User: The target is bacterial aminoglycoside 3'-phosphotransferase 2: MFMPPVFPAHWHVSQPVLIADTFSSLVWKVSLPDGTPAIVKGLKPIEDIADELRGADYLVWRNGRGAVRLLGRENNLMLLEYAGERMLSHIVAEHGDYQATEIAAELMAKLYAASEEPLPSALLPIRDRFAALFQRARDDQNAGCQTDYVHAAIIADQMMSNASELRGLHGDLHHENIMFSSRGWLVIDPVGLVGEVGFGAANMFYDPAANRKRS

The starting binder is a nanobody: EVQLVESGGRLVRTGGSLRLSCAASGFTVSSYFMGWFRQAPGKEREVVAAIKSNSDKTWHADSVKGRFTISRDNAKNTVYLQMNSLKPEDTAVYYCAAGPSHNILEQAFDYWGQGTQVTVSS

Computed backbone of the complex, before any changes:
Amino acid sequence: MFMPPVFPAHWHVSQPVLIADTFSSLVWKVSLPDGTPAIVKGLKPIEDIADELRGADYLVWRNGRGAVRLLGRENNLMLLEYAGERMLSHIVAEHGDYQATEIAAELMAKLYAASEEPLPSALLPIRDRFAALFQRARDDQNAGCQTDYVHAAIIADQMMSNASELRGLHGDLHHENIMFSSRGWLVIDPVGLVGEVGFGAANMFYDPAANRKRS
Amino acid sequence: EVQLVESGGRLVRTGGSLRLSCAASGFTVSSYFMGWFRQAPGKEREVVAAIKSNSDKTWHADSVKGRFTISRDNAKNTVYLQMNSLKPEDTAVYYCAAGPSHNILEQAFDYWGQGTQVTVSS
Repeated sequence: MFMPPVFPAHWHVSQPVLIADTFSSLVWKVSLPDGTPAIVKGLKPIEDIADELRGADYLVWRNGRGAVRLLGRENNLMLLEYAGERMLSHIVAEHGDYQATEIAAELMAKLYAASEEPLPSALLPIRDRFAALFQRARDDQNAGCQTDYVHAAIIADQMMSNASELRGLHGDLHHENIMFSSRGWLVIDPVGLVGEVGFGAANMFYDPAANRKRS
Repeated sequence: EVQLVESGGRLVRTGGSLRLSCAASGFTVSSYFMGWFRQAPGKEREVVAAIKSNSDKTWHADSVKGRFTISRDNAKNTVYLQMNSLKPEDTAVYYCAAGPSHNILEQAFDYWGQGTQVTVSS
């Protein structure tokens, strides 16, 4: 059992309820002074929280456009817009893949539309994110093996070589990170990458080899 | 129809080993956050181990870390719990569960198996 952290007083949050205990975070649903729900995400003292920190920079850059708002950030705590409880995965279970795919495509069009705002400098280039994939593929190739890693690396390199404009990418988009809120469908829990749009979309649309390497 | 069916629970001696299996149907195990829970007599159900969707990243409760290992075989659509160095306090009904998010709280899991009994004797 986890006791709620001491929340920054200037957030004026109350009534914490633990709603998630994940690999990297404890997540509390709280009440704002006007009764509006919000999320406090507390990062655990683990070695690798870089994805969460870049994710916060991505949310600031999005400023609510297709994504939850970052309302505050202090120490290991983040105050986030509450996006409701209804995930896109619930749409798959209730209405099937086709409807969920249409929702995801619409949201991705919004997320990847050209932006006048400069990309945050803290986002991680997608080539750097997949450096281990490329190294493993080189090792396998040097050993004379045609593995899934070699095939995945070839596909990734072709996508990057054919790329148009770079975009800020969510970096961990899947059905559980797309929530239906009072203001429509929003993404949560980005990891914050920069790279080619096609590569970002592929993570969403069910490539088991590529999906096994995400996270 | 989504189903999770646990198997492999039995009586074993202290120090023994056992592998539990959770066969899934109606969904692909690699697409869900999969977990093993246990409930000992008179106790609340507790999470034992979990494996992330679309990843090999795992989590284990401190009480079983180093002794239990969760794994997944995508070709068989099955999740396993390898249990080594068993102790009498490991005696419980073990449940397989699936959830849409990477959240180990019990209420975050949508689908549950019927459970399989593991009994560890002296």

How does it sit on the target?

Advisor: The structures, like every gain, loss and tie here, are computed rather than measured. Numbering is sequential along each chain, with no antibody scheme.

The binder's CDR3 loop lies along a target strand. Its Asn103 hydrogen-bonds to the backbone of target Ile19 and Asp21, its Ile104 pairs backbone to backbone with Asp21, and its Leu105 rests on the stretch from Leu18 to Asp21. Binder Phe33, Lys52, Lys57 and Trp59 gather around target Phe23, while binder Pro100 meets target Met87. This design is the first baseline.

User: Is the swap A50Y predicted to improve binding, or is it a liability?

Advisor: It's a large predicted liability. Binder Ala50, in CDR2, has no consistent target contact, and with tyrosine the complex cannot be modelled reliably. The bulky ring may crowd the space near target Phe23.

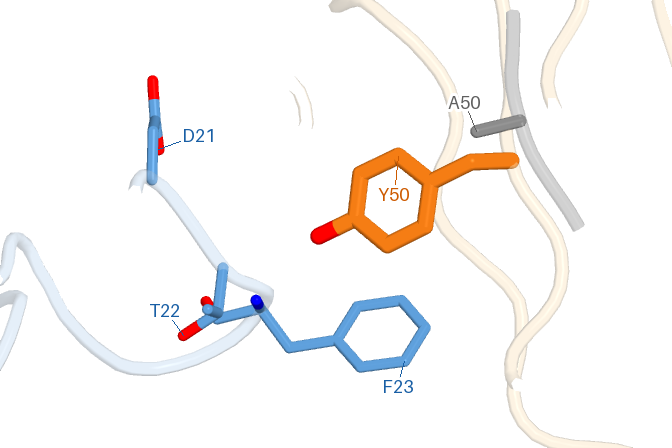
A50Y near target Asp21, Thr22 and Phe23, with the old side chain gray, the new one orange and target residues blue. Only one of the repeated predictions is pictured each time, with dashes for its possible hydrogen bonds; the text follows the consensus of the predictions, so the two can differ.

User: After S31V, K57L and L105I, does the binder attach better?

Advisor: No, it is predicted to attach far less well. Binder Ser31 has no regular partner, but Lys57 touches target Phe23 and Leu105 covers the strand. The variant has no dependable placement, and no swap can be singled out.

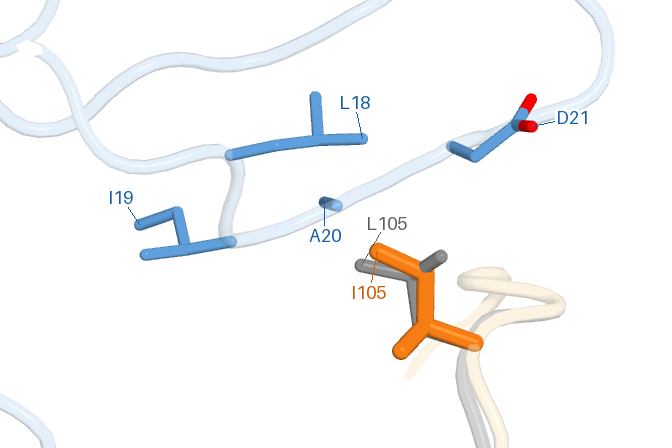
L105I overlaid on the baseline pose, beside target Leu18 to Asp21.

User: Is the variant with N54Q, T58M and L105V tighter or looser than the baseline?

Advisor: Much looser, by prediction, with no trustworthy pose. Binder Asn54 and Thr58 only graze the target, so shortening Leu105 against the strand is a plausible cause, though not an isolated one.

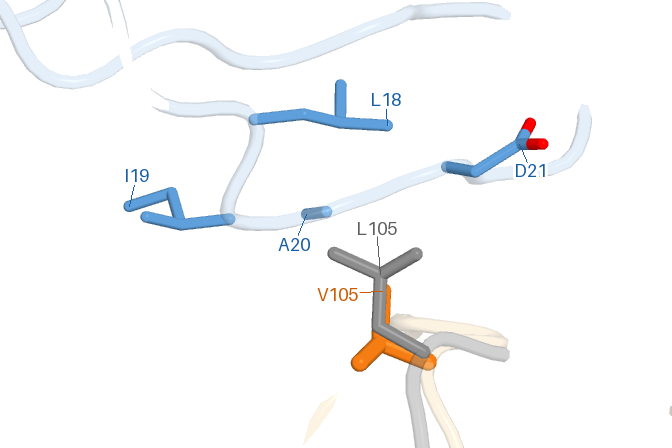
L105V beside target Leu18 to Asp21.

User: Would P100T, I104V and L105I make it bind any differently?

Advisor: Yes, far more weakly in the prediction, which settles on no clear pose. These swaps alter the residues meeting target Met87 and the strand. Isoleucine and valine branch closer to the backbone than leucine, which may fit poorly at binder position 105.

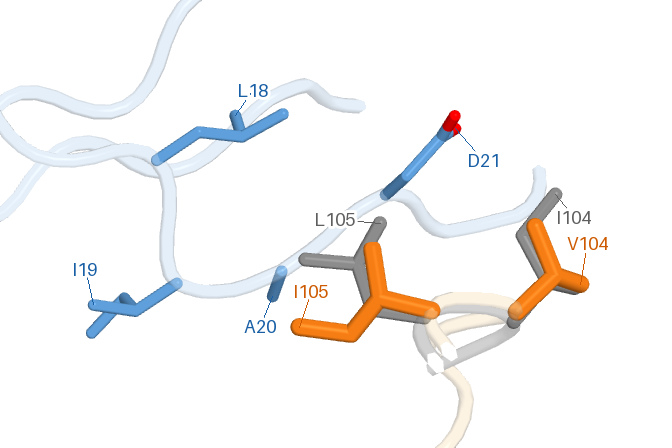
L105I and I104V overlaid on the baseline pose, beside target Leu18 to Asp21.

User: Is the F33L variant predicted to be the better binder?

Advisor: Yes, predicted better, and it becomes the baseline. Binder Leu33, in CDR1, presses against target Phe23 as phenylalanine does, while the pose shifts and binder Lys57 leaves that ring. A smaller hydrophobic side chain may let the ring settle more comfortably.

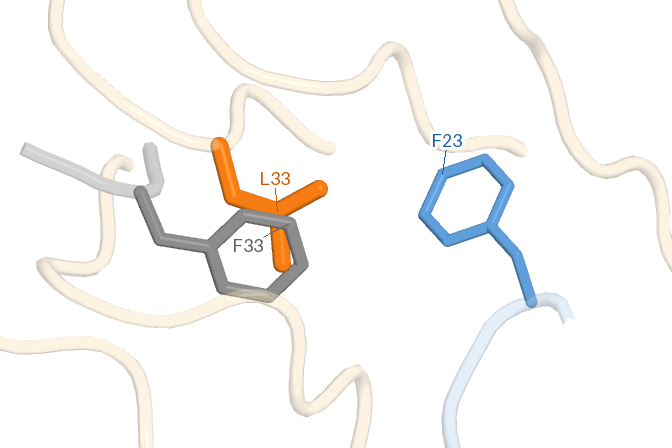
F33L beside target Phe23.

User: For binding, is I104L an upgrade or a downgrade?

Advisor: A predicted upgrade, carried forward with F33L. Binder Leu104 keeps the backbone hydrogen bond and packing with target Asp21, and also reaches Phe23. Binder Ala50 now meets that ring too, although Pro100 eases off target Glu176. Leucine's more distant branch seems to help enclose the ring.

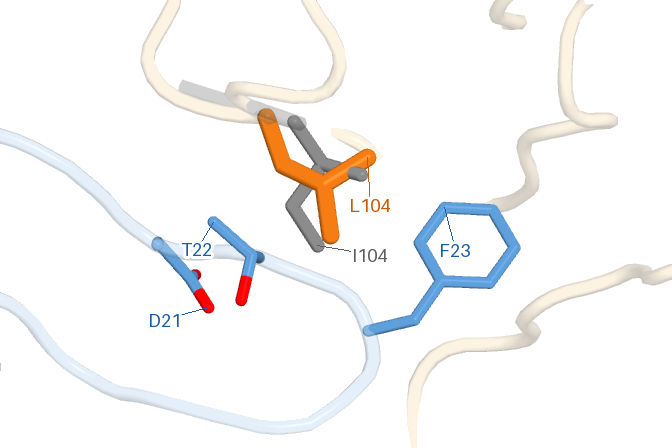
I104L beside target Asp21, Thr22 and Phe23.

User: Do A50M, W59M and L105M improve binding, or are they a liability?

Advisor: They're a severe predicted liability. Binder Ala50 and Trp59 flank target Phe23, and Leu105 lies on the strand; with methionines, no credible complex emerges. Flexible chains may be poor substitutes for such different shapes.

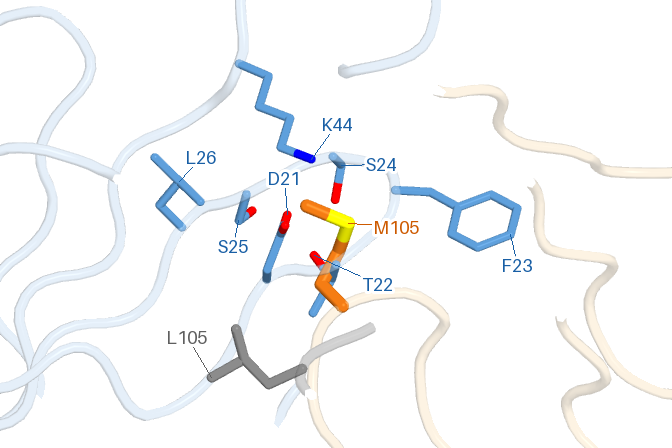
L105M overlaid on the baseline pose, with target Asp21 to Leu26 and Lys44.

User: After S31T, L33F and S101I, does it attach better?

Advisor: No, it is expected to attach about as before, so the baseline stands. Binder Thr31 retains serine's current contact with target Pro208 and adds a backbone hydrogen bond to Arg212. Binder Phe33 still meets target Phe23, and Ile101 gains contact with target Glu176. These additions might offset undoing F33L.

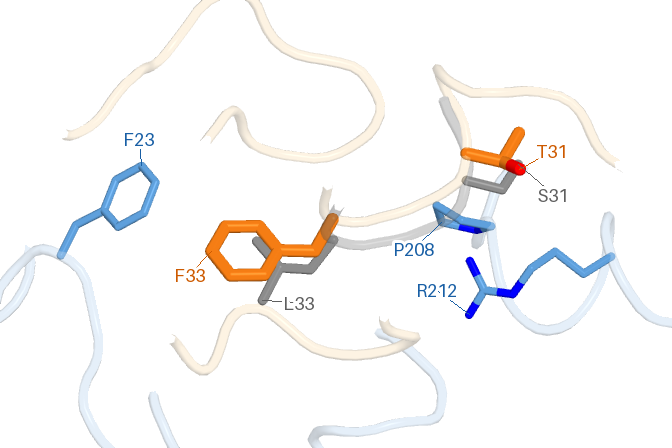
S31T and L33F with target Phe23, Pro208 and Arg212.

User: Is the variant with K57R, P100N and Y111P tighter or looser?

Advisor: Looser, as modelled. The pose moves, and binder position 57 trades the baseline's salt bridge with target Asp48 for contact with Phe23. Binder Asn100 only brushes target Glu176 and Arg212, and binder position 111 remains without a steady partner. The contacts don't reveal which swap hurts.

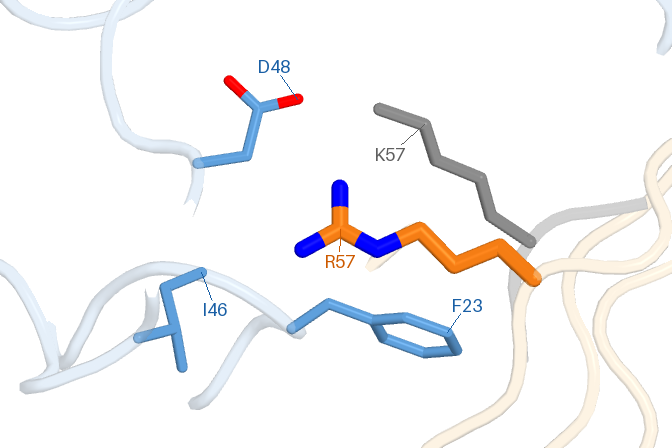
K57R with target Phe23, Ile46 and Asp48.

User: Would S31G, I51D and L104V change how it binds?

Advisor: Yes, predicted binding is far weaker. Binder Val104 holds target Asp21 but no longer reaches Phe23. In a shifted pose, binder Leu33, Ala50 and Lys52 also lose that ring, though Lys57 gains it. Binder Gly31 gives up target Pro208, and Asp51 has no stable target contact. The shorter valine, or a charge at normally buried position 51, could disrupt the pocket.

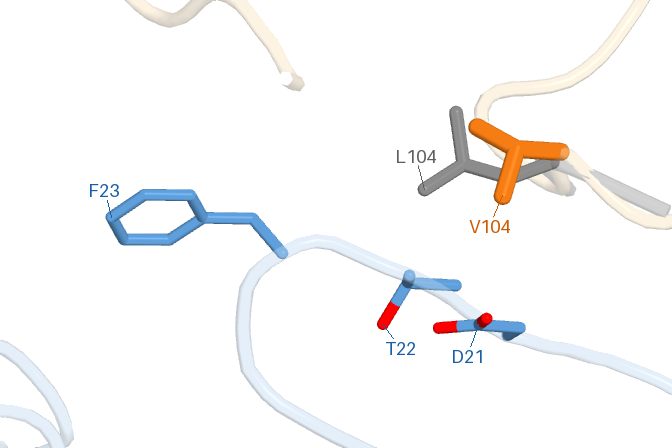
L104V beside target Asp21, Thr22 and Phe23.

User: Is K57R alone predicted to give the better binder?

Advisor: No, predicted comparable, so it isn't kept. Lysine's salt bridge to target Asp48 gives way to arginine lying against Phe23, apparently an even trade. That implicates P100N or Y111P in the earlier decline.

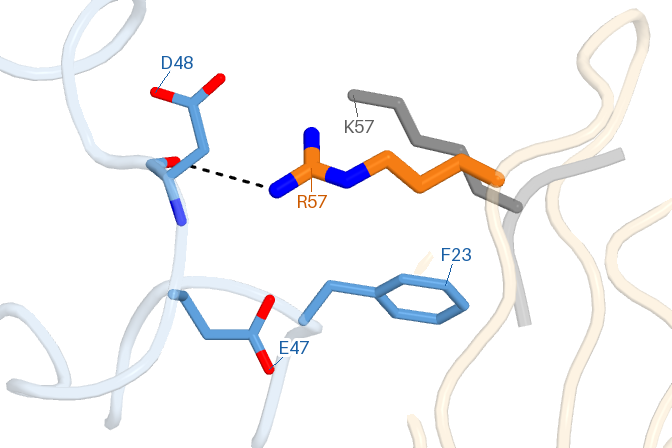
K57R with target Phe23, Glu47 and Asp48.

User: Is I51V an upgrade or a downgrade?

Advisor: Neither; it's a predicted sideways move, and the baseline stays. Binder Ile51 only skims target Phe23. Valine loses that touch but remains hydrophobic, probably preserving the local fold.

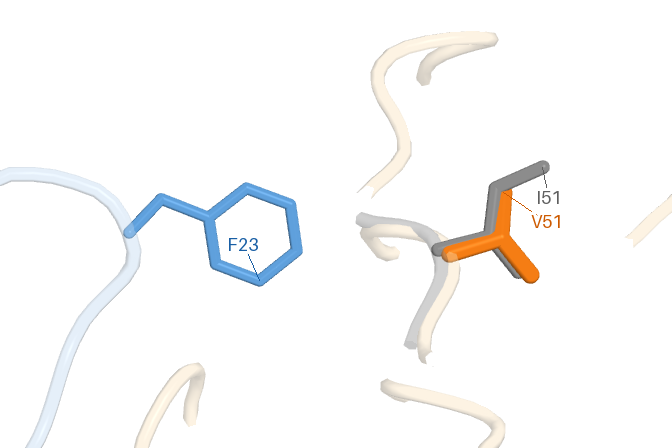
I51V near target Phe23.

User: Does T58E improve binding, or is it a liability?

Advisor: Neither; its computed effect is neutral, and it isn't adopted. Both threonine and glutamate make only glancing contact with target Phe23, which suggests this side chain matters little there.

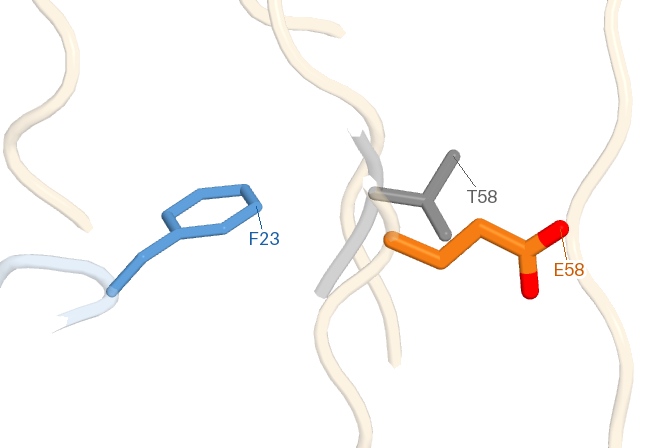
T58E near target Phe23.

User: After S101Y, L104H and Y111D, does the binder attach better?

Advisor: No, it is predicted to attach much less well, with no reliable placement. Binder Ser101 and Tyr111 lack steady target contacts, whereas Leu104 spans target Asp21 and Phe23. Polar histidine may suit that spot badly, though the other swaps could contribute.

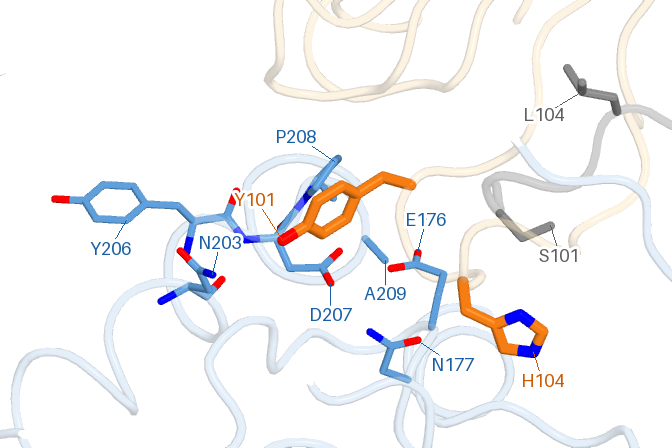
L104H and S101Y overlaid on the baseline pose, with target residues including Glu176, Tyr206 and Pro208.

User: Is the variant with T58A, L104F and Y111R tighter or looser?

Advisor: Far looser, by prediction, and its pose is uncertain. Of the binder residues replaced, only Leu104 is firmly engaged. Phenylalanine may be too bulky beside target Phe23, but its effect isn't isolated.

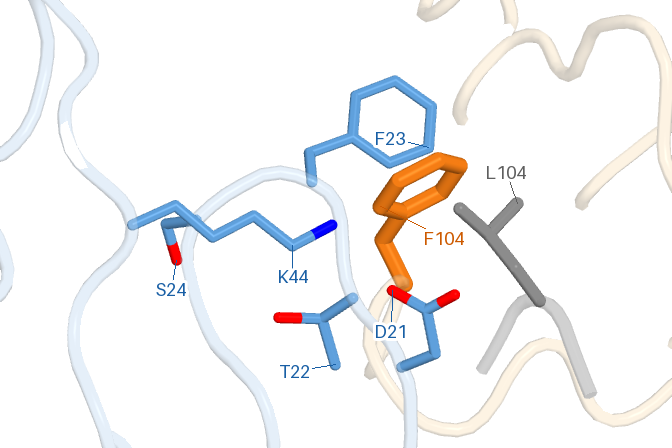
L104F overlaid on the baseline pose, with target Asp21 to Ser24 and Lys44.

User: Would K57R, P100R and S101K leave it binding any differently?

Advisor: Yes, more strongly in the prediction, making this the baseline. The pose adjusts, and binder Arg57 meets target Phe23 instead of Asp48. Binder Arg100, like proline, only grazes target Glu176, while Lys101 reaches target Met87, which serine does not. Since K57R alone is neutral, the gain probably involves the CDR3 swaps, perhaps through lysine's long hydrocarbon stem lying against methionine.

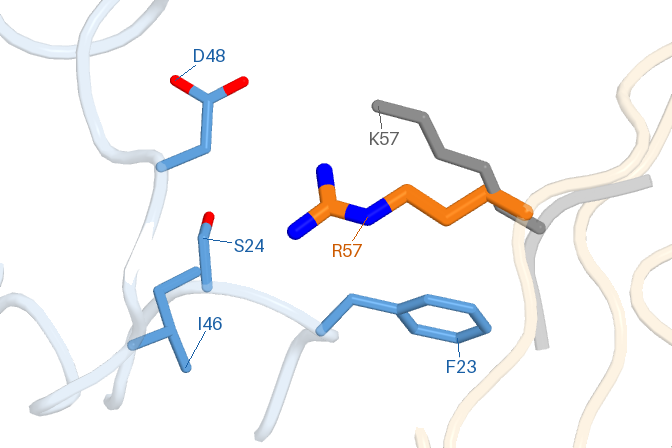
K57R with target Phe23, Ser24, Ile46 and Asp48.

User: Which design comes out best overall?

Advisor: The one carrying F33L, K57R, P100R, S101K and I104L. It is predicted to bind far better than the start, with moderate confidence in its interface.

Its sequence is: EVQLVESGGRLVRTGGSLRLSCAASGFTVSSYLMGWFRQAPGKEREVVAAIKSNSDRTWHADSVKGRFTISRDNAKNTVYLQMNSLKPEDTAVYYCAAGRKHNLLEQAFDYWGQGTQVTVSS

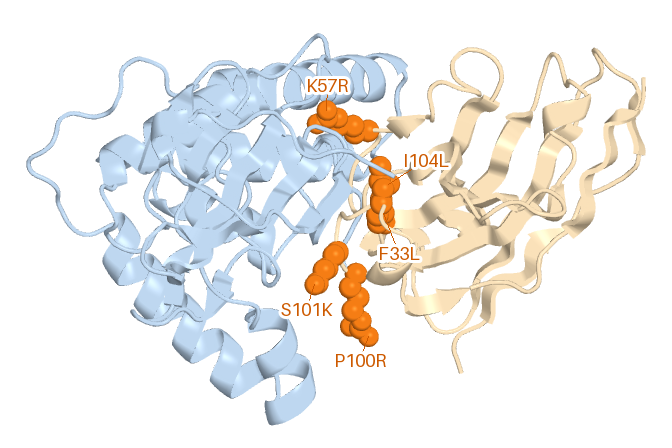
The final complex, with the target pale blue, the binder pale orange and side chains that differ from the start as orange spheres.

User: What does this target want from a binder?

Advisor: The predictions favor a snug pocket around target Phe23 and a grip on the neighboring strand. Binder Leu33, Ala50 and Trp59 provide a medium, a small and an aromatic hydrophobic side chain for the pocket, joined by the long chains of Lys52 and Arg57.

On the strand, binder Asn103 supplies hydrogen bonds and Leu105 supplies packing, while Leu104 links strand to pocket. At the edges, binder Lys101 meets target Met87, and binder Asn54 makes a backbone hydrogen bond to target Asn211.

The predictions tolerate I51V and T58E but disfavor bulk at binder position 50. They also argue against replacing Leu104 or Leu105, although that evidence comes mostly from combined swaps.